Substitutions in a nanobody directed at an ABM domain-containing protein

Target sequence: MYGTLARARVKPGKADELARVFEQNVELPEGSISVSVLRTDSDPDQVFITGVFASREAYQRNAASPEQDARFRRMRELLVADPEWHDGEVIFARHRAEAESRA

Starting nanobody sequence: EVQLVESGGGVVQPGGSLRLSCAASGSTVSGKIMAWYRQAPGKQRELVALIGFDGSTESADSVKGRFTISRVNAKDTVYLQMNSLRPEDTALYYCYMFEKYTTLRGRYWGQGTLVTVSS

Here is the predicted structure of the unmutated complex.
Amino acid sequence: MYGTLARARVKPGKADELARVFEQNVELPEGSISVSVLRTDSDPDQVFITGVFASREAYQRNAASPEQDARFRRMRELLVADPEWHDGEVIFARHRAEAESRA
Amino acid sequence: EVQLVESGGGVVQPGGSLRLSCAASGSTVSGKIMAWYRQAPGKQRELVALIGFDGSTESADSVKGRFTISRVNAKDTVYLQMNSLRPEDTALYYCYMFEKYTTLRGRYWGQGTLVTVSS
């Protein structure tokens, strides 16, 4: 698994609006495992964005995608500056198994 | 500043071959994501081939087995070898670089080179 952890600062009071931009993306990119946006308790205008892909190849395809660039530009309008990107290999992850058939 | 200059486009008969080149300046091609995209008239730009950070390669299903991306780091150049060309391969072909730094990302496009496949 390969992914990113990005630190960003939203324009004052825009964290919920940022989350809505992610909600409007009905389908995750091919090979995406998870996306989350964390707003810190210490600073409500600071967010951490995580994205995890099944493989380095899936990450690279999405990173090079003009469609992803366009989605980022929409998100960028809510930020005071470019995010700090920290890309890397996931060296450990554990998720609780989902209930079969239905929740 | 980072610049990508494509060359090698032209007119070729169906079944023919071309080799596109993309020369990078202002940055190196080693350790980057390098890709070729194409855009035919009235169509969206689509990925053709990609070479990743680790040198792994992949191609779109429509060109798999016919097109090969390669990278020569000493020349800061990326190539697209196009074999068994078909009329539907006619398009403007763009070189693309995704470059990342510790906290920033750069995305760079070449101006494109035209490939026309016609009988």
């Amino acid at each position: 698994m390969y992914g990113t952890l990005a630190r960003a600062r939203v324009k004052p009071g825009k964290a919920d609006e940022l989350a809505r931009v992610f909600e409007q993306n009905v389908e995750l990119p091919e090979g995406s495992i998870s996306v989350s946006v964390l707003r810190t308790d210490s600073d409500p205008d600071q967010v951490f964005i995580t994205g995890v892909f099944a493989s380095r190849e899936a990450y690279q395809r999405n990173a090079a995608s003009p469609e992803q660039d366009a989605r980022f530009r929409r998100m960028r309008e809510l930020l005071v500056a470019d995010p700090e990107w920290h890309d890397g290999e996931v060296i450990f992850a554990r998720h609780r198994a989902e209930a079969e058939s239905r929740a | 500043e980072v610049q990508l200059v494509e060359s090698g486009g032209g007119v070729v008969q169906p079944g023919g071959s071309l080799r596109l080149s993309c020369a990078a300046s202002g940055s190196t091609v080693s350790g980057k994501i390098m890709a070729w995209y194409r855009q035919a008239p009235g169509k969206q730009r689509e990925l053709v081939a990609l070479i990743g950070f680790d040198g792994s390669t992949e191609s779109a299903d429509s060109v798999k087995g016919r097109f090969t991306i390669s990278r020569v780091n000493a020349k800061d150049t990326v190539y697209l070898q196009m074999n068994s060309l078909r009329p539907e391969d006619t398009a403007l072909y763009y070189c693309y670089m995704f470059e990342k730094y510790t906290t920033l990302r750069g995305r760079y496009w070449g101006q494109g080179t035209l490939v026309t496949v016609s009988s």

The site comprised a largely helical stretch of the target, from E57 to R73, and a strand spanning E84 to D87. The nanobody, numbered sequentially along its chain, met the helical part with framework and CDR residues and the strand with CDR3. All structures and outcomes were computed rather than measured, so the binding effects are plausible predictions at most.

G52R, in CDR2, was predicted to weaken binding. The glycine had only grazed target Q60, and the variant could not be placed reliably on the target. Positive charge near target R61 may have been unfavorable in this setting.

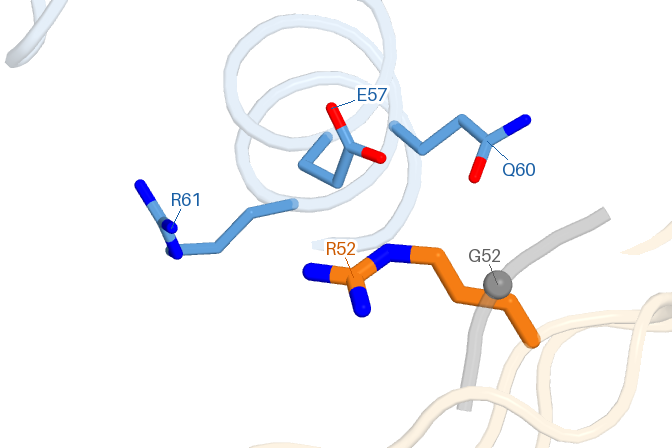
G52R near target E57, Q60 and R61, with the old side chain in gray, the new one in orange and target residues in blue. These views use one predicted model apiece and draw its polar contacts as dashes; a bond that most other predictions lack is treated as absent in the text.

With G52N, the modelled complex seemed more loosely bound. Asparagine in place of the glycine beside target Q60 also gave no dependable pose. Because it is neutral, charge alone could not account for both losses.

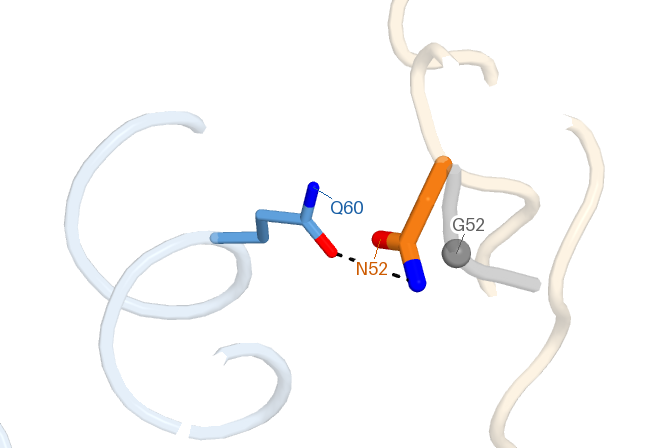
G52N beside target Q60.

For F53L+Y96F+T103K+R105G, predicted binding worsened, and the pose was uncertain. In the starting binder, F53 had rested on target Y59 and Q60, Y96 on A64, and T103 along E84 and W85. R105 had hydrogen-bonded to target Y59, lain against W85 and formed a salt bridge with D87. Glycine can replace none of these arginine contacts, but no single substitution could be blamed.

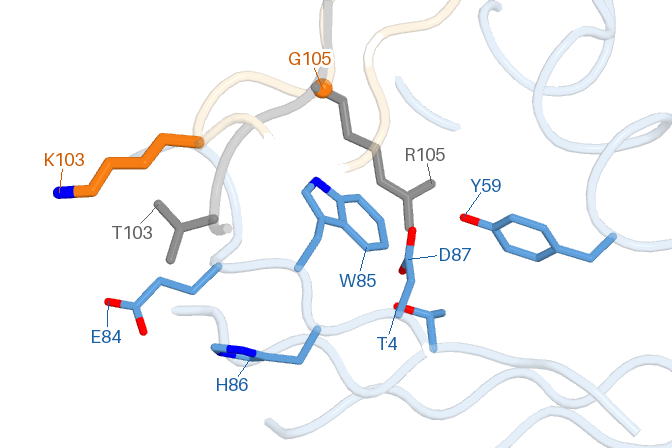
T103K and R105G near target Y59 and E84 to D87, with the variant laid onto the earlier design's pose.

G52R+D54E+Y101T+R107H registered a predicted gain and became the best design so far. R52 now lay against target E57, although close to the like charge of R61, while E54 and T101 only brushed target Q60 and W85, respectively. H107 stayed against target D69 without the arginine's salt bridge or its hydrogen bond to the A63 backbone.

Elsewhere, binder I33 and F98 gained contact with target A64, and T102 formed a backbone hydrogen bond with W85, while F53 lost its hydrogen bond to Q60 and T103 left E84. Since G52R alone had fared worse, its effect apparently depended on the accompanying substitutions.

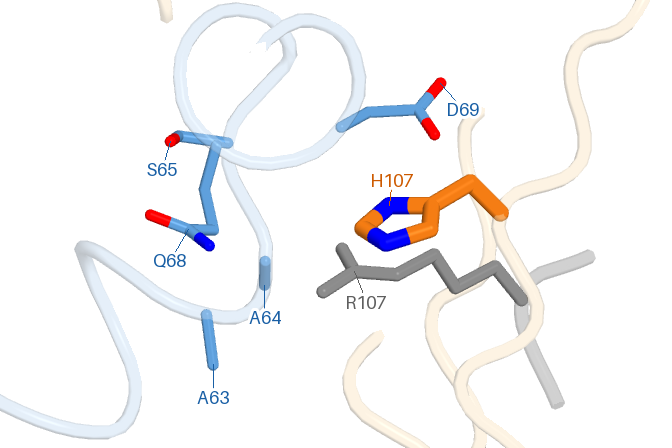
R107H near target A63, A64, S65, Q68 and D69.

With F98L, in CDR3, the complex was predicted to be less tightly bound. The phenylalanine had covered target A63 and A64, whereas leucine yielded no reliable pose. Two small alanines offer a shallow nonpolar surface, which a broad ring probably covers better than a branched chain.

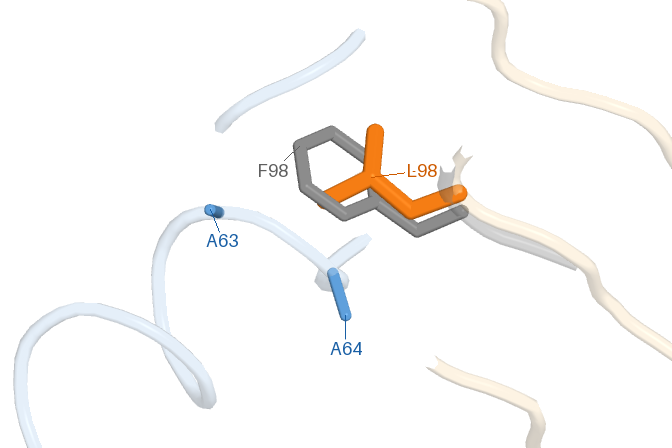
F98L beside target A63 and A64.

For Y96R, modelled binding worsened sharply. In the best design so far, this tyrosine lay against target A64 and hydrogen-bonded to its backbone. The arginine variant had no dependable pose, though a long, charged side chain may be a poor match for this alanine surface.

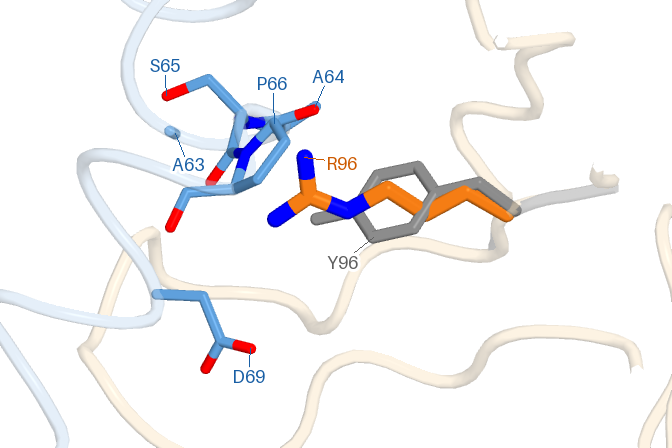
Y96R near target A63 to P66 and D69, with the variant laid onto the earlier design's pose.

K100Y, also in CDR3, produced a large predicted loss. The lysine had formed a salt bridge with target D87, and the variant could not be positioned with confidence. Tyrosine cannot supply that charge, which suggested that the acidic end of the strand favored a basic partner.

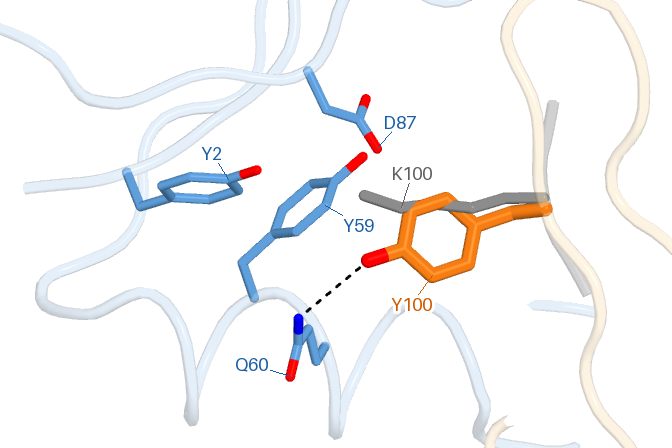
K100Y near target Y2, Y59, Q60 and D87.

With E58V, in CDR2, the computed complex seemed much more loosely bound, and its pose was unreliable. The glutamate had formed a salt bridge with target R61. A short, nonpolar valine would leave that arginine without its partner, a likely reason for the loss.

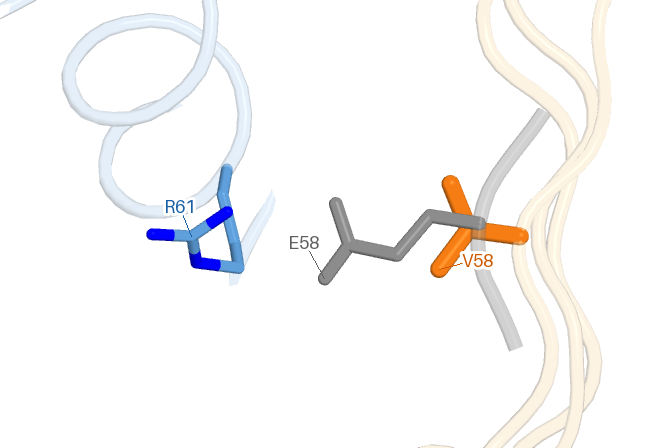
E58V beside target R61.

For Y96A, predicted binding fell steeply. Alanine removed the ring and hydroxyl that had engaged target A64, and no trustworthy pose emerged. Without one, it was unclear whether those contacts or a change within the nanobody were responsible.

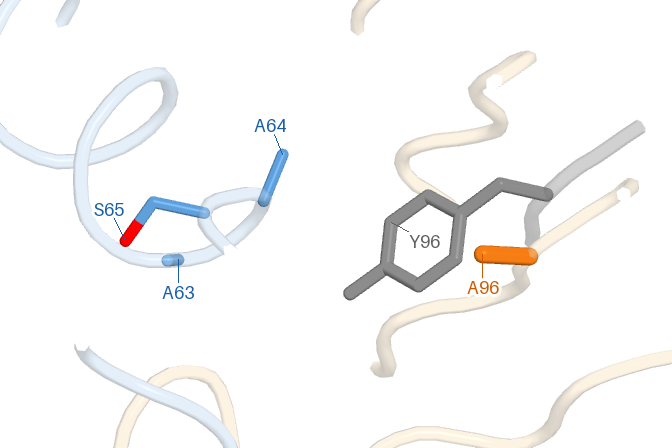
Y96A near target A63, A64 and S65.

F98V registered a large predicted loss, again without a reliable pose. Valine is smaller than leucine and fared worse, consistent with a need for broad coverage of target A63 and A64.

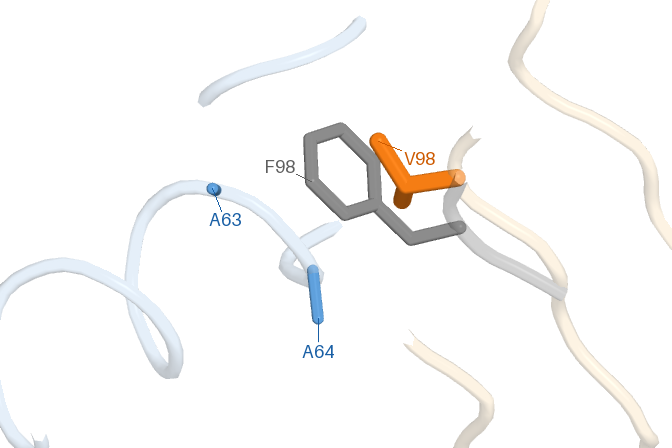
F98V beside target A63 and A64.

With L104Y, in CDR3, the modelled complex seemed more tightly bound, and the substitution was carried forward. Leucine and tyrosine both made only glancing contact with target W85, so the contacts did not explain the gain.

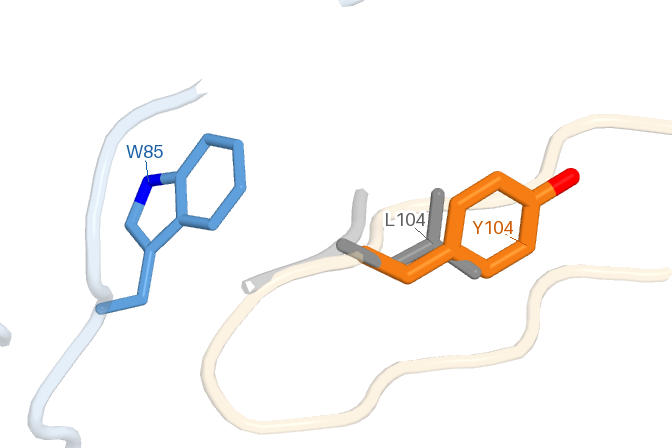
L104Y beside target W85.

For H107D, computed binding worsened greatly, and the variant had no dependable pose. The histidine had rested against target D69. Arginine and histidine had both been accommodated there, so repulsion between two aspartates was a plausible cause.

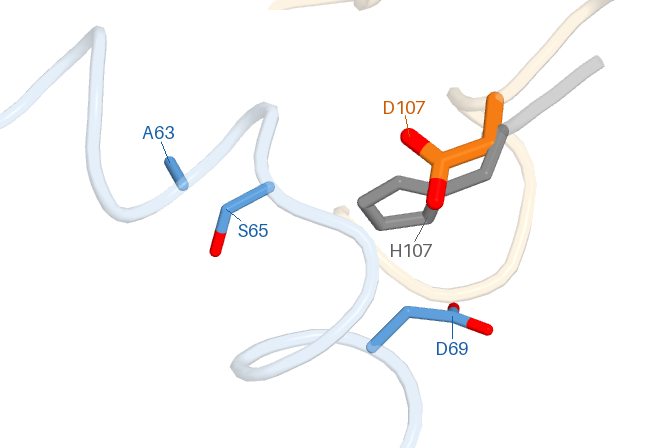
H107D near target A63, S65 and D69.

R52G was predicted to be about neutral, and the best design so far kept R52. Glycine gave up the packing against target E57 and Q60 but also removed the like charge near R61. Binder L47 and L50 gained contact with R61, F53 regained its backbone hydrogen bond to Q60, and Y96 lost its hydrogen bond to A64. These changes may have offset one another, and the arginine appeared dispensable in this background.

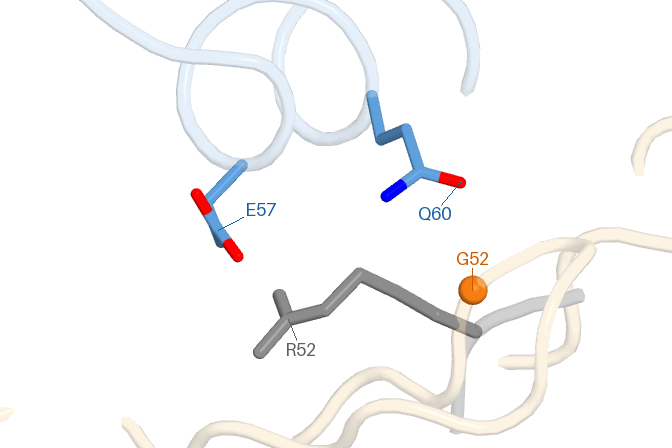
R52G near target E57 and Q60.

With R105Y, the complex was predicted to be far more loosely bound. The tyrosine kept contact with target W85, reached F72 and hydrogen-bonded to the A63 backbone, but the salt bridge to D87 was gone. Binder K100 gained contacts with target Y59 and W85, while T102 lost one with E84. The new contacts apparently could not replace the charge pair, echoing the result at position 100.

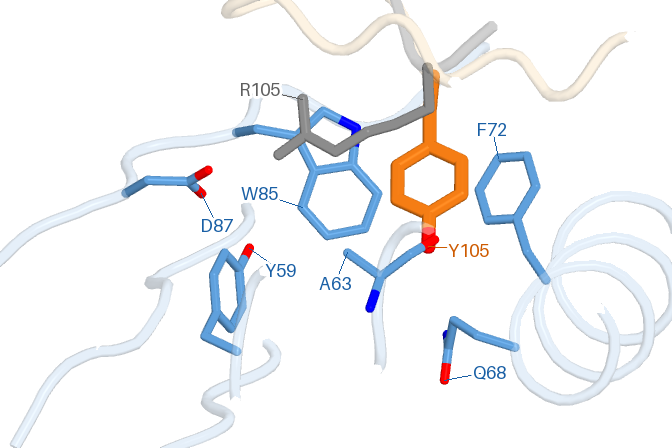
R105Y among target Y59, A63, Q68, F72, W85 and D87.

For R52G+E54D+E58D+H107Y, predicted binding worsened markedly. G52 and D54 barely reached the target, D58 preserved the salt bridge to R61, and Y107 spread over target Q68, D69 and F72. Binder L50 and F53 gained contacts with target Q60, and K100 with D87. However, binder I33 and F98 lost their packing on target A64, and Y96 its hydrogen bond there. A poorer fit around A64 may have mattered, but no substitution was isolated as the cause.

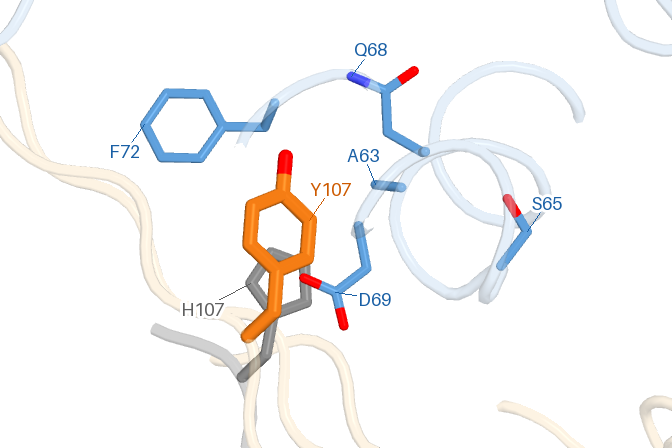
H107Y near target A63, S65, Q68, D69 and F72.

Y96G registered a predicted gain and was carried forward. Glycine gave up both of the tyrosine's interactions with target A64 and made no steady contact itself. Instead, binder framework residue R45 settled against target P66 and formed a salt bridge with E67, and L47 met R61, while T102 lost contact with E84. Removing the side chain may have let the framework sit differently. Because alanine had fared so poorly, space alone was not a sufficient explanation, and glycine's backbone flexibility may have contributed.

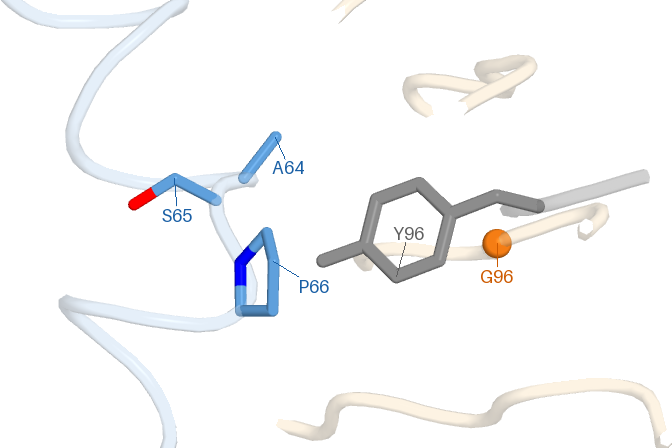
Y96G near target A64, S65 and P66.

With F98I, the modelled complex seemed much more loosely bound. Isoleucine still touched target A64 but no longer A63. Binder I33 also lost A64, R45 its salt bridge to E67, and L47 its contact with R61, which new packing by R52 on Q60 and E58 on R61 apparently did not offset. All three aliphatic replacements thus pointed to a preference for the aromatic ring.

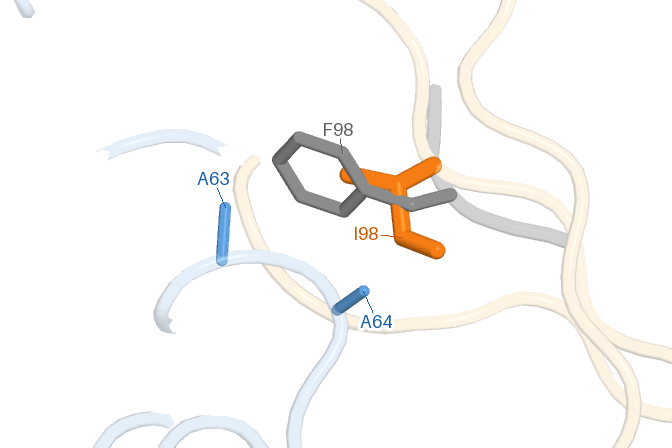
F98I beside target A63 and A64.

The best design overall carried G52R+D54E+Y96G+Y101T+L104Y+R107H. It was predicted to bind far better than the starting nanobody, and its interface was modelled with confidence.

Final nanobody sequence: EVQLVESGGGVVQPGGSLRLSCAASGSTVSGKIMAWYRQAPGKQRELVALIRFEGSTESADSVKGRFTISRVNAKDTVYLQMNSLRPEDTALYYCGMFEKTTTYRGHYWGQGTLVTVSS

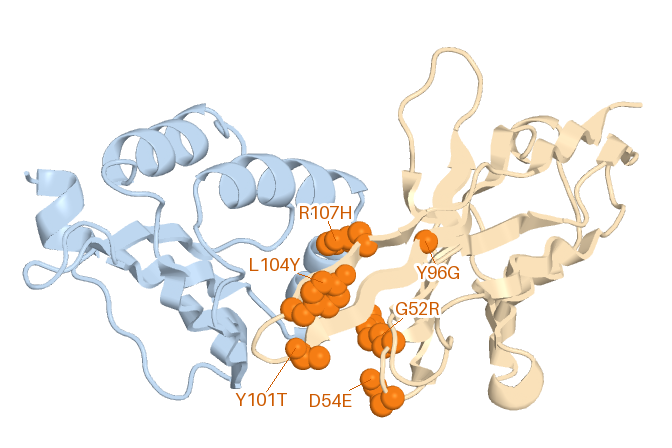
The final complex, with the target in pale blue, the binder in pale orange and side chains that differ from the start as orange spheres.

Overall, the predictions favored a binder that covered the target's small nonpolar patch and complemented the charges around it. The clearest preferences were phenylalanine at binder position 98 over target A63 and A64, basic side chains at 100 and 105 for target D87, and an acidic one at 58 for target R61. Binder I33 and F53 on target Q60, Y37, R45 and W109 around target P66, and the T102 backbone on target W85 also supported the modelled interface. Histidine at 107, glycine at 96 and tyrosine at 104 suited the final design, although the last two made little or no contact, and position 52 depended on context. The predictions argued against aliphatic residues at 98, arginine or alanine at 96, an acid facing target D69, and trading the salt bridges to D87 or R61 for uncharged side chains.